# Fitting a minibinder to a DnaA domain protein

A protein surface that mixes greasy side chains with charged ones poses a chemical problem: a binder must shield the former from water without stranding the latter. Here that surface belongs to a chromosomal replication initiator DnaA domain-containing protein from Cereibacter sphaeroides, and the binder is a helical minibinder of 76 residues.

Target sequence: MSPDLPILSEPGASLDPEAVITAMVARTGFGRETLLSRDGSYAEIVWARHELTWLLREYARISLSKLGHLMGGRDGKTILNSLRRVTQRAAADTGYREQLWSLAAFVVAHAREGQPARSRDVVILMLRAVLASELLTDAEAREAARSILGDSDG

Starting binder: SEEERELKRRIDELQREVNEAAREGYISEGDYSNLYILIMMLKYQHNAGISSEEQLRNMQKLVSILERVVERRMRQ

Predicted starting complex, target first:
């Protein structure tokens, strides 16, 4: 069962798989060829591939077969294992779940850069980030929320 | 406009400061994630085009709040 992440479950047009890959390159610094290779690599790169696989499935909504071809010719069982690794880790580790949420928010925002996100989706994401932050005082969180909502109280 | 360009420069500098704060251990991974989302959404709003002076003022206010929050944390 996928973790319950706010931006990930929002209905909307599926993202272009190439835009998702580009966003992941921008986020991680790993090249496209590195991310799409099936060759043995460092654990950090392996995890980036698991996460890219999950993002493509969730946000580009491509079939397992197409995902396998895209990810260096991996078979469906390998793809399912990557998805399982991500969802199991997110379910077991709150810190990882928050990191995964941040990654997903970045990828969605970055992949839609040439086409604006719906204003309601942006507002909801920003408000959730403000409310989840432990760095803002209550007064700062209130003022940030008003700024995000566009209140013109002066 | 010059105000919009200056806002972009402030957002970019804020991102650099947040990244450094996380790298140096001043903020948690969870707080880094939340600040990163706010900054990326501000960049998205800026890139989509600021449509009114009210929107510009609200974005400037949010950036000011975040600048203060980050500066306060890094001084500790």
């Amino acid at each position: 069962m996928s973790p319950d992440l706010p931006i990930l479950s929002e209905p909307g047009a599926s993202l272009d798989p190439e835009a998702v890959i580009t966003a992941m390159v921008a986020r991680t610094g790993f090249g496209r060829e590195t991310l799409l290779s099936r060759d043995g690599s460092y654990a950090e790169i392996v995890w980036a591939r698991h996460e890219l696989t999950w993002l493509l499935r969730e946000y580009a909504r491509i079939s397992l077969s197409k995902l396998g071809h895209l990810m260096g010719g991996r078979d469906g069982k390998t793809i399912l294992n990557s998805l399982r690794r991500v969802t199991q880790r997110a379910a077991a580790d709150t810190g990882y779940r928050e990191q995964l949420w941040s990654l997903a928010a970045f990828v969605v925002a970055h992949a839609r850069e040439g086409q604006p996100a719906r204003s309601r989706d942006v507002v909801i994401l920003m408000l959730r980030a403000v409310l989840a932050s432990e760095l803002l005082t209550d007064a700062e969180a209130r003022e940030a929320a008003r700024s995000i909502l566009g209140d013109s109280d002066g | 406009s010059e105000e919009e360009r200056e806002l972009k420069r402030r957002i970019d500098e804020l991102q650099r400061e947040v990244n450094e704060a996380a790298r140096e251990g001043y903020i948690s991974e969870g707080d880094y994630s939340n600040l990163y989302i706010l900054i990326m959404m501000l960049k998205y709003q800026h890139n989509a085009g600021i449509s009114s002076e009210e929107q510009l003022r609200n974005m400037q206010k949010l950036v000011s709040i975040l600048e203060r929050v980050v500066e306060r944390r890094m001084r500790q």

All structures and changes in binding are computed, and none is confirmed by measurement. Each candidate is built on and compared with the reference, the best design so far. Mutated residues belong to the binder, and the partners they touch belong to the target.

## 1. Met41Gly

Met41, in binder helix 2, rests against Ala109, Val122, Leu125 and Met126. How does Met41Gly alter recognition of the target?

Prediction: Recognition improves, and this candidate becomes the reference. Glycine only grazes Val122 and Met126, and binder Tyr44 and Asn47 lose contacts. Lost contacts cannot explain a gain, but removing bulk may let the helix settle better.

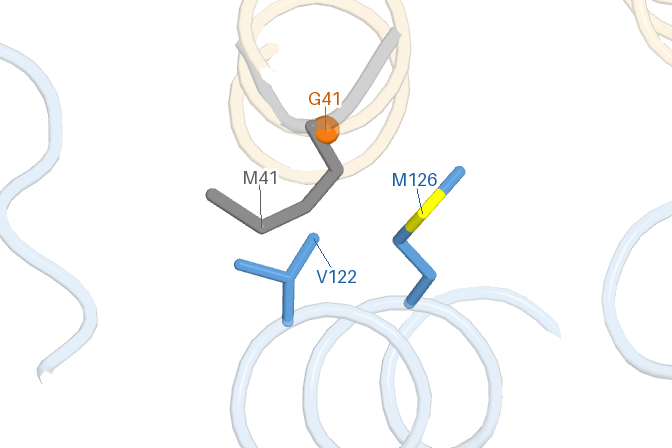
Met41Gly near Val122 and Met126, with the old side chain gray, the new residue orange and target residues blue. Throughout, dashed lines are the polar contacts of just the one model drawn; only those that persist from model to model count as bonds in the text.

## 2. Asp31Tyr and Arg72Gln

Asp31, in helix 2, touches Leu135 beside the like-charged Glu134. Arg72, in helix 3, bonds to the Leu135 backbone and forms a salt bridge with Glu140. Do Asp31Tyr and Arg72Gln favour binding or disfavour it?

Prediction: They disfavour it. Tyrosine lies against Glu134 and Leu135, but glutamine finds no lasting partner. Losing arginine's bonds may outweigh any relief of charge repulsion, though neither mutation is tested alone.

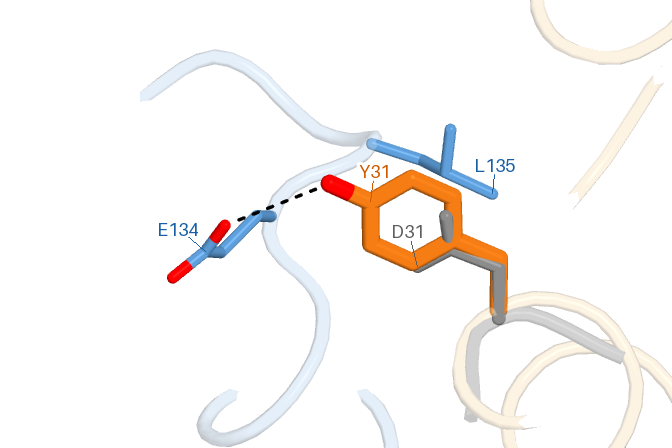
Asp31Tyr beside target Glu134 and Leu135.

## 3. Glu29Lys

Glu29, early in helix 2, has no stable contact in the reference. Can I order Glu29Lys without worrying about losing binding?

Prediction: Yes, binding should improve, and the mutation is kept. Lys29 forms a salt bridge with Glu44, touches Arg27 and Thr28, and bonds to Arg27 through its own backbone. Binder Tyr36 and Lys43 also engage target Glu113. The reversed charge probably suits the nearby Glu44.

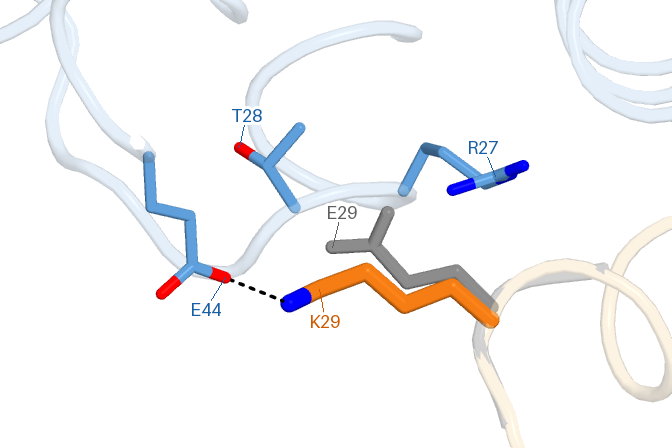
Glu29Lys with target Arg27, Thr28 and Glu44.

## 4. Gln15His and Asp31Glu

Gln15, in helix 1, makes no lasting contact, while Asp31 bonds to the Glu134 backbone and touches Leu135. Does the Gln15His, Asp31Glu candidate bind more tightly than the reference?

Prediction: No, less tightly. Histidine brushes Glu113, and Glu31 stays near Glu134 without the backbone bond. Binder Lys43 loses its bridge to target Glu113. These polar losses may matter, but neither mutation can be singled out.

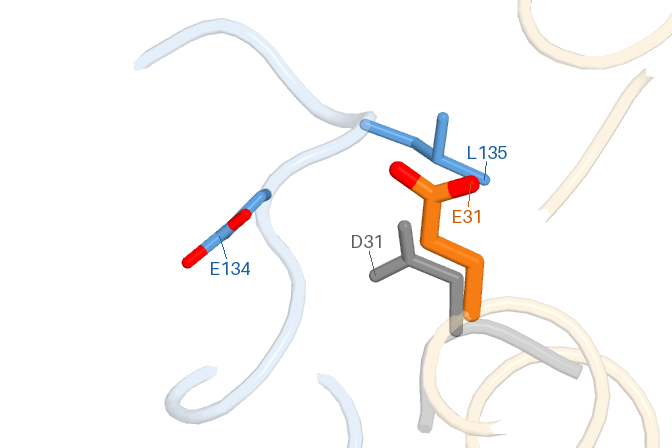
Asp31Glu next to target Glu134 and Leu135.

## 5. Gln15His and Met40Leu

Gln15 has no regular partner, and Met40, in helix 2, lightly touches Ala109 and Leu125. How do Gln15His and Met40Leu alter recognition?

Prediction: Recognition worsens. Histidine finds no partner either, while leucine sits against Ala109 and Glu113. Binder Lys43 again loses its bridge to Glu113, a possible cost that could stem from either mutation.

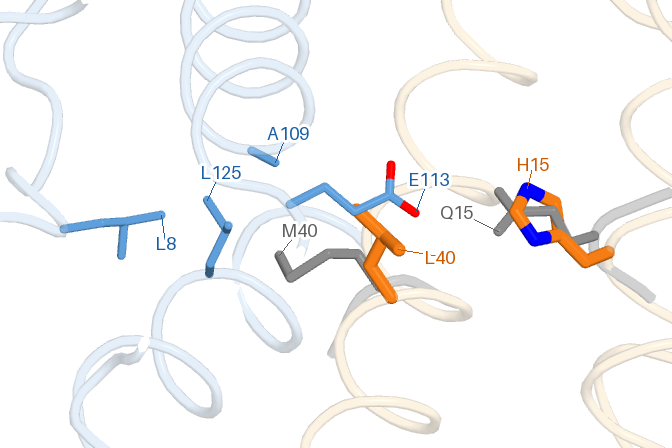
Met40Leu and Gln15His, with target Leu8, Ala109, Glu113 and Leu125.

## 6. Leu38His

Leu38, in helix 2, nestles against Met126, Ala129 and Val130. Does Leu38His favour binding or disfavour it?

Prediction: It strongly disfavours it. Histidine retains Met126 and Ala129 but loses Val130, and the salt bridges of binder Lys29 and Lys43 disappear. A polar ring is probably a poor match for this hydrophobic patch.

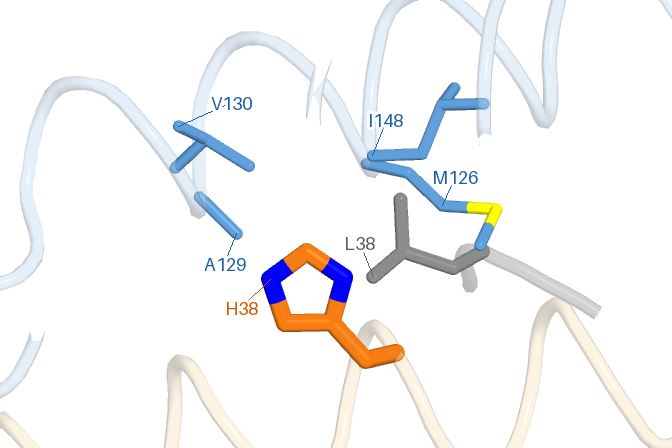
Leu38His among target Met126, Ala129, Val130 and Ile148.

## 7. Ile37Ala and Asn58Lys

Ile37, in helix 2, covers Ala105, Leu125 and Ala129, while Asn58, in helix 3, touches Ser147. Can I order Ile37Ala with Asn58Lys without risking binding?

Prediction: No, binding likely drops sharply. Alanine only skims Met126 and Ala129, although lysine keeps Ser147 and adds a bond to the Leu149 backbone. Lost hydrophobic packing is a plausible cause, but the pair leaves this unproven.

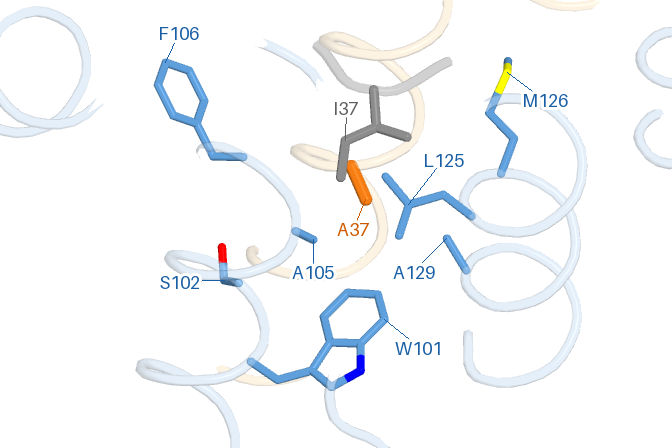
Ile37Ala with target residues including Ala105, Leu125, Met126 and Ala129.

## 8. Tyr32Leu and Arg72Met

Tyr32, in helix 2, leans on Phe106, and Arg72 holds Glu140 and the Leu135 backbone. Does the Tyr32Leu, Arg72Met candidate bind more tightly than the reference?

Prediction: No, far less tightly. The binder shifts, leucine meets Trp101 instead, and methionine has no stable partner. Binder Lys29 trades target Glu44 for Asp4. Removing an aromatic contact and a salt bridge together may unseat the helices.

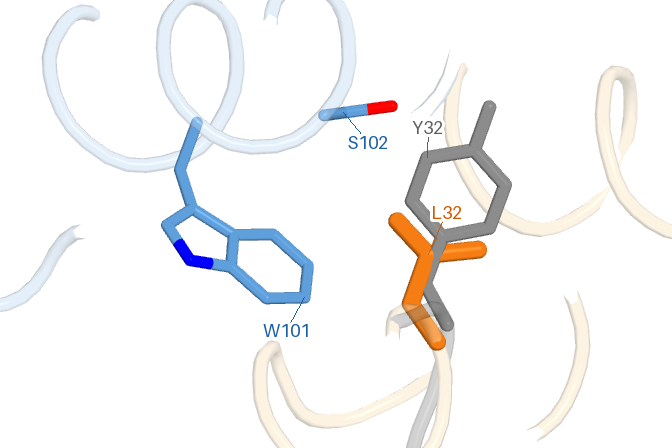
Tyr32Leu near target Trp101 and Ser102.

## 9. Lys61Ser

Lys61, in helix 3, lies against Glu143. How does Lys61Ser alter recognition?

Prediction: Recognition is essentially unchanged, so the reference stays. Serine makes glancing contact with Glu143 and Ser147. The lysine has no steady salt bridge to give up, which may explain the tolerance.

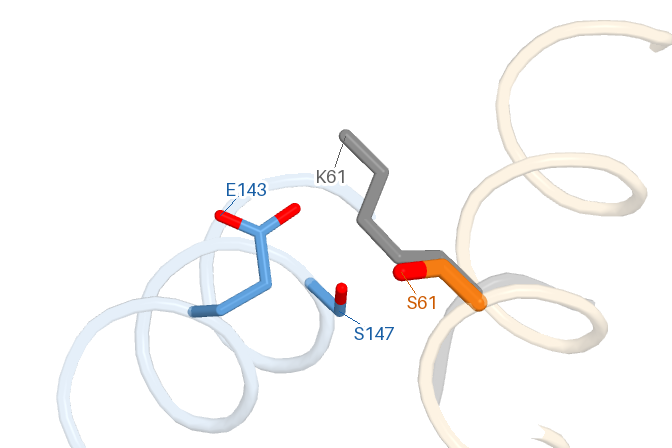
Lys61Ser beside target Glu143 and Ser147.

## 10. His46Tyr

His46, in helix 2, has no persistent target contact. Does His46Tyr favour binding or disfavour it?

Prediction: Neither, it seems, and the mutation is not kept. Tyrosine also stays clear of the target, so exchanging rings here probably leaves the interface undisturbed.

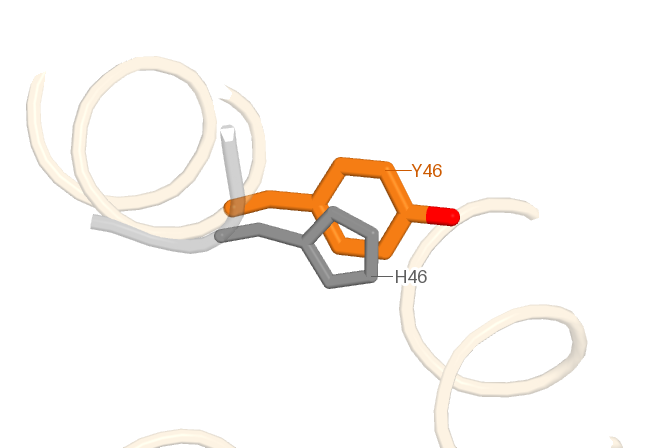
His46Tyr, with no target residue close enough to draw.

## 11. Leu38Val and Arg72Lys

Leu38 contacts Met126, Ala129 and Val130, and Arg72 engages Glu140 and the Leu135 backbone. Can I order Leu38Val with Arg72Lys without worrying about losing binding?

Prediction: Yes, binding should hold steady, though the reference stays. Valine touches only Val130, and lysine keeps the Glu140 bridge without the backbone bond. Preserving hydrophobic character at 38 and positive charge at 72 may be enough.

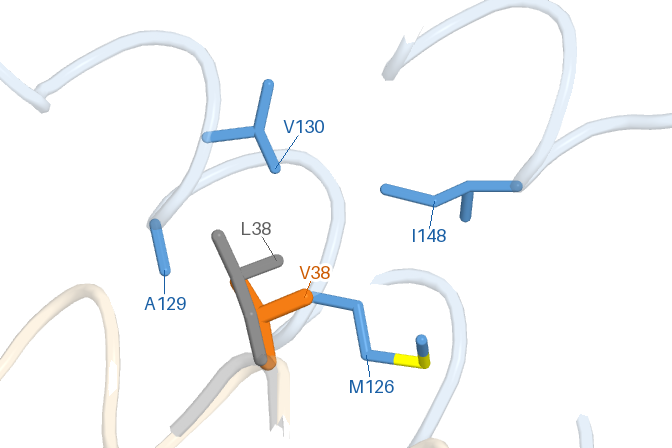
Leu38Val with target Met126, Ala129, Val130 and Ile148.

## 12. Ile65Val

Ile65, in helix 3, sits against Glu140, Glu143 and Ala144. Does the Ile65Val candidate bind more tightly than the reference?

Prediction: No, about as tightly, so it is set aside. Valine loses Ala144, while binder Arg68 gains a salt bridge with target Glu143. These small changes may offset each other.

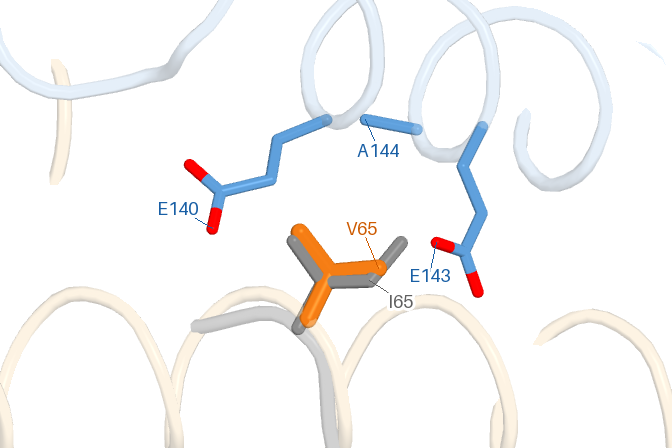
Ile65Val facing target Glu140, Glu143 and Ala144.

## 13. Tyr36Arg

Tyr36, in helix 2, spans Phe106, Ala109 and His110 and hydrogen-bonds to Glu113. How does Tyr36Arg alter recognition?

Prediction: Recognition worsens. Arginine just reaches His110 and forms no bridge with Glu113, while binder Tyr32 loses target Phe106. Tyrosine's flat ring and polar tip probably suit this mixed surface better than a flexible, charged chain.

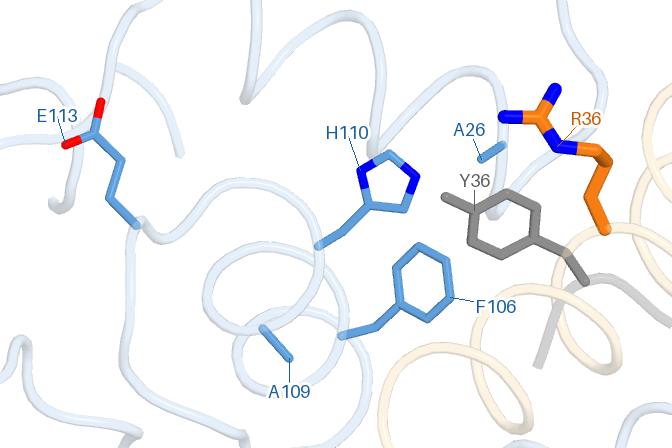
Tyr36Arg near target Phe106, Ala109, His110 and Glu113.

## 14. Gly41Ser

Gly41 lightly contacts Val122 and Met126. Does Gly41Ser favour binding or disfavour it?

Prediction: It strongly disfavours it. Serine presses against Met126, while binder Ser33 loses target Phe106 and binder Tyr36 loses its bond to Glu113. Since glycine also outperforms methionine, the helix may need a very close approach here, and burying a hydroxyl could add a further cost.

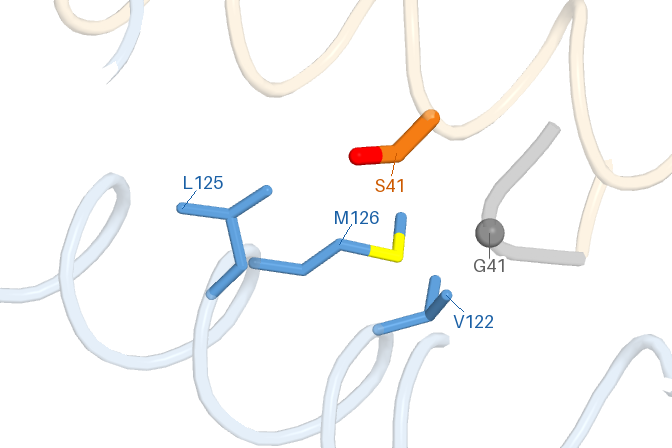
Gly41Ser against target Val122, Leu125 and Met126.

## 15. Glu54Tyr

Glu54, in helix 3, touches and hydrogen-bonds to Ser152 in the target's tail. Can I order Glu54Tyr without worrying about losing binding?

Prediction: No, binding likely falls steeply. Tyrosine lies on Gly150 instead, and distant binder residues Lys29, Tyr32 and Tyr36 lose contacts. The missing hydrogen bond may contribute, but hardly explains so large an effect.

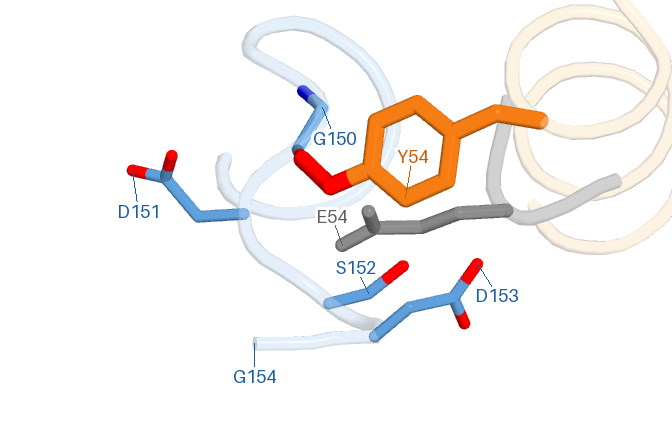
Glu54Tyr beside target residues Gly150 through Gly154.

## 16. Gln45Phe

Gln45, in helix 2, grazes Val123 and Met126. Does the Gln45Phe candidate bind more tightly than the reference?

Prediction: No, less tightly. Phenylalanine packs against Ser119, Val122, Val123 and Met126, yet binder Asn34 loses its bond to the target's Ala132 backbone. The added contact brings no benefit, perhaps because the ring nudges the helix out of place.

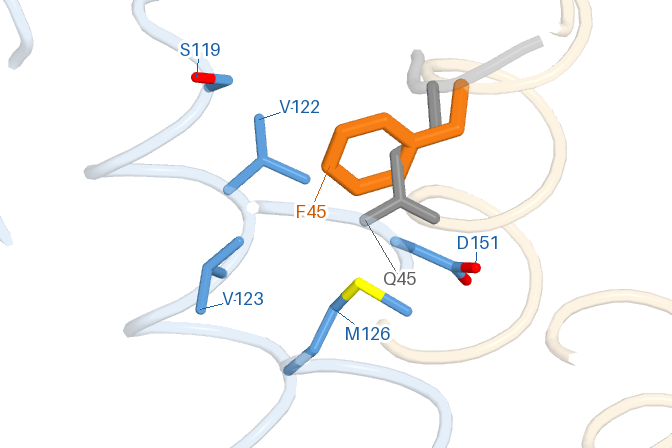
Gln45Phe among target Ser119, Val122, Val123 and Met126.

## 17. Asp31Glu and Ile39Val

Asp31 touches Leu135 and bonds to the backbone of the like-charged Glu134. Ile39, in helix 2, has no steady partner. How do Asp31Glu and Ile39Val alter recognition?

Prediction: Recognition improves, and both mutations enter the reference. Glu31 retains aspartate's contacts and adds a hydrogen bond to Ser133, while Val39 stays out of contact and binder Asn34 loses its Ala132 bond. Glutamate's longer reach may help, but it accompanies a loss in candidate 4, so it cannot take sole credit.

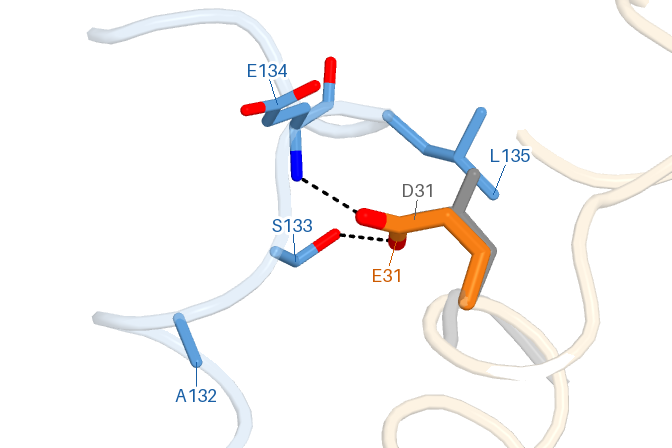
Asp31Glu alongside target Ala132, Ser133, Glu134 and Leu135.

## 18. Met40Leu

In the new reference, Met40 rests on Glu113. Does Met40Leu alone favour binding or disfavour it?

Prediction: It disfavours it. Leucine touches Ala109 and Glu113, but binder Glu31 loses its bonds to target Ser133 and Glu134. Branched leucine may fit less readily than flexible methionine, which also agrees with candidate 5.

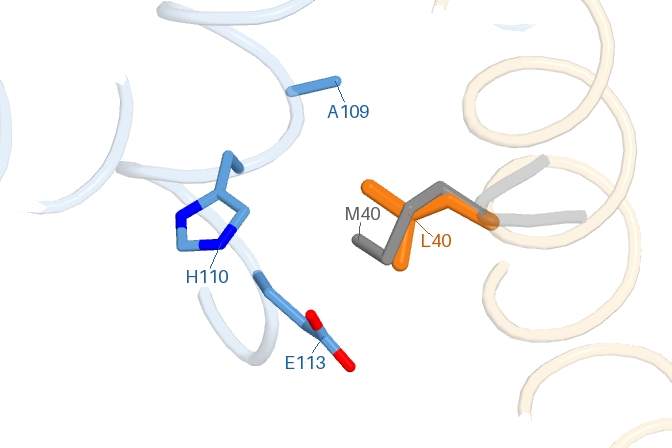
Met40Leu near target Ala109, His110 and Glu113.

## What this target wants

The best design is candidate 17, carrying Glu29Lys, Asp31Glu, Ile39Val and Met41Gly. It is predicted to bind far better than the start, with a confidently modelled interface.

Final binder: SEEERELKRRIDELQREVNEAAREGYISKGEYSNLYILVMGLKYQHNAGISSEEQLRNMQKLVSILERVVERRMRQ

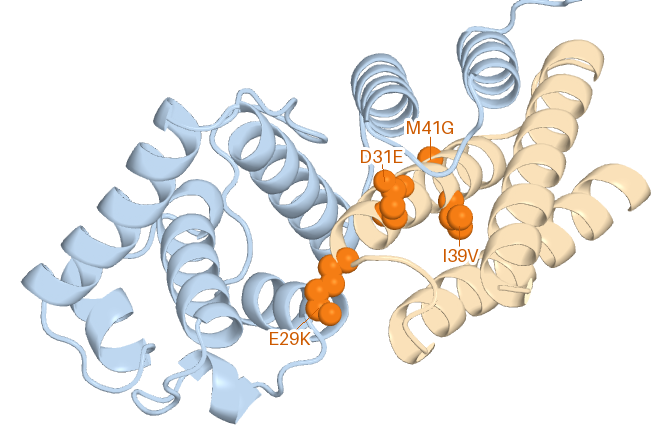
The final complex, with the target pale blue, the binder pale orange and side chains that differ from the start as orange spheres.

The predictions favour a hydrophobic centre on binder helix 2, with Ile37 and Leu38 covering the target's Ala105, Leu125, Met126, Ala129 and Val130. Beside them they favour glycine at 41, methionine at 40 and tyrosine at 36, with Tyr32 also meeting target Phe106. On helix 3, Leu62, Ile65 and Val69 supply further packing.

Around this centre, they favour positive side chains facing target glutamates: Lys29 near Glu44, Lys43 near Glu113, and arginine or lysine at 72 near Glu140. Glu54 is worth retaining, and Glu31 is supported only together with Val39. Positions 46, 61 and 65 tolerate the substitutions tried.

The predictions argue against a polar ring at 38, serine or methionine at 41, leucine at 40, arginine at 36 and aromatic bulk at 45 or 54. Shrinking Ile37, replacing Tyr32 and neutralising Arg72 also look risky, though each is tested only in a pair.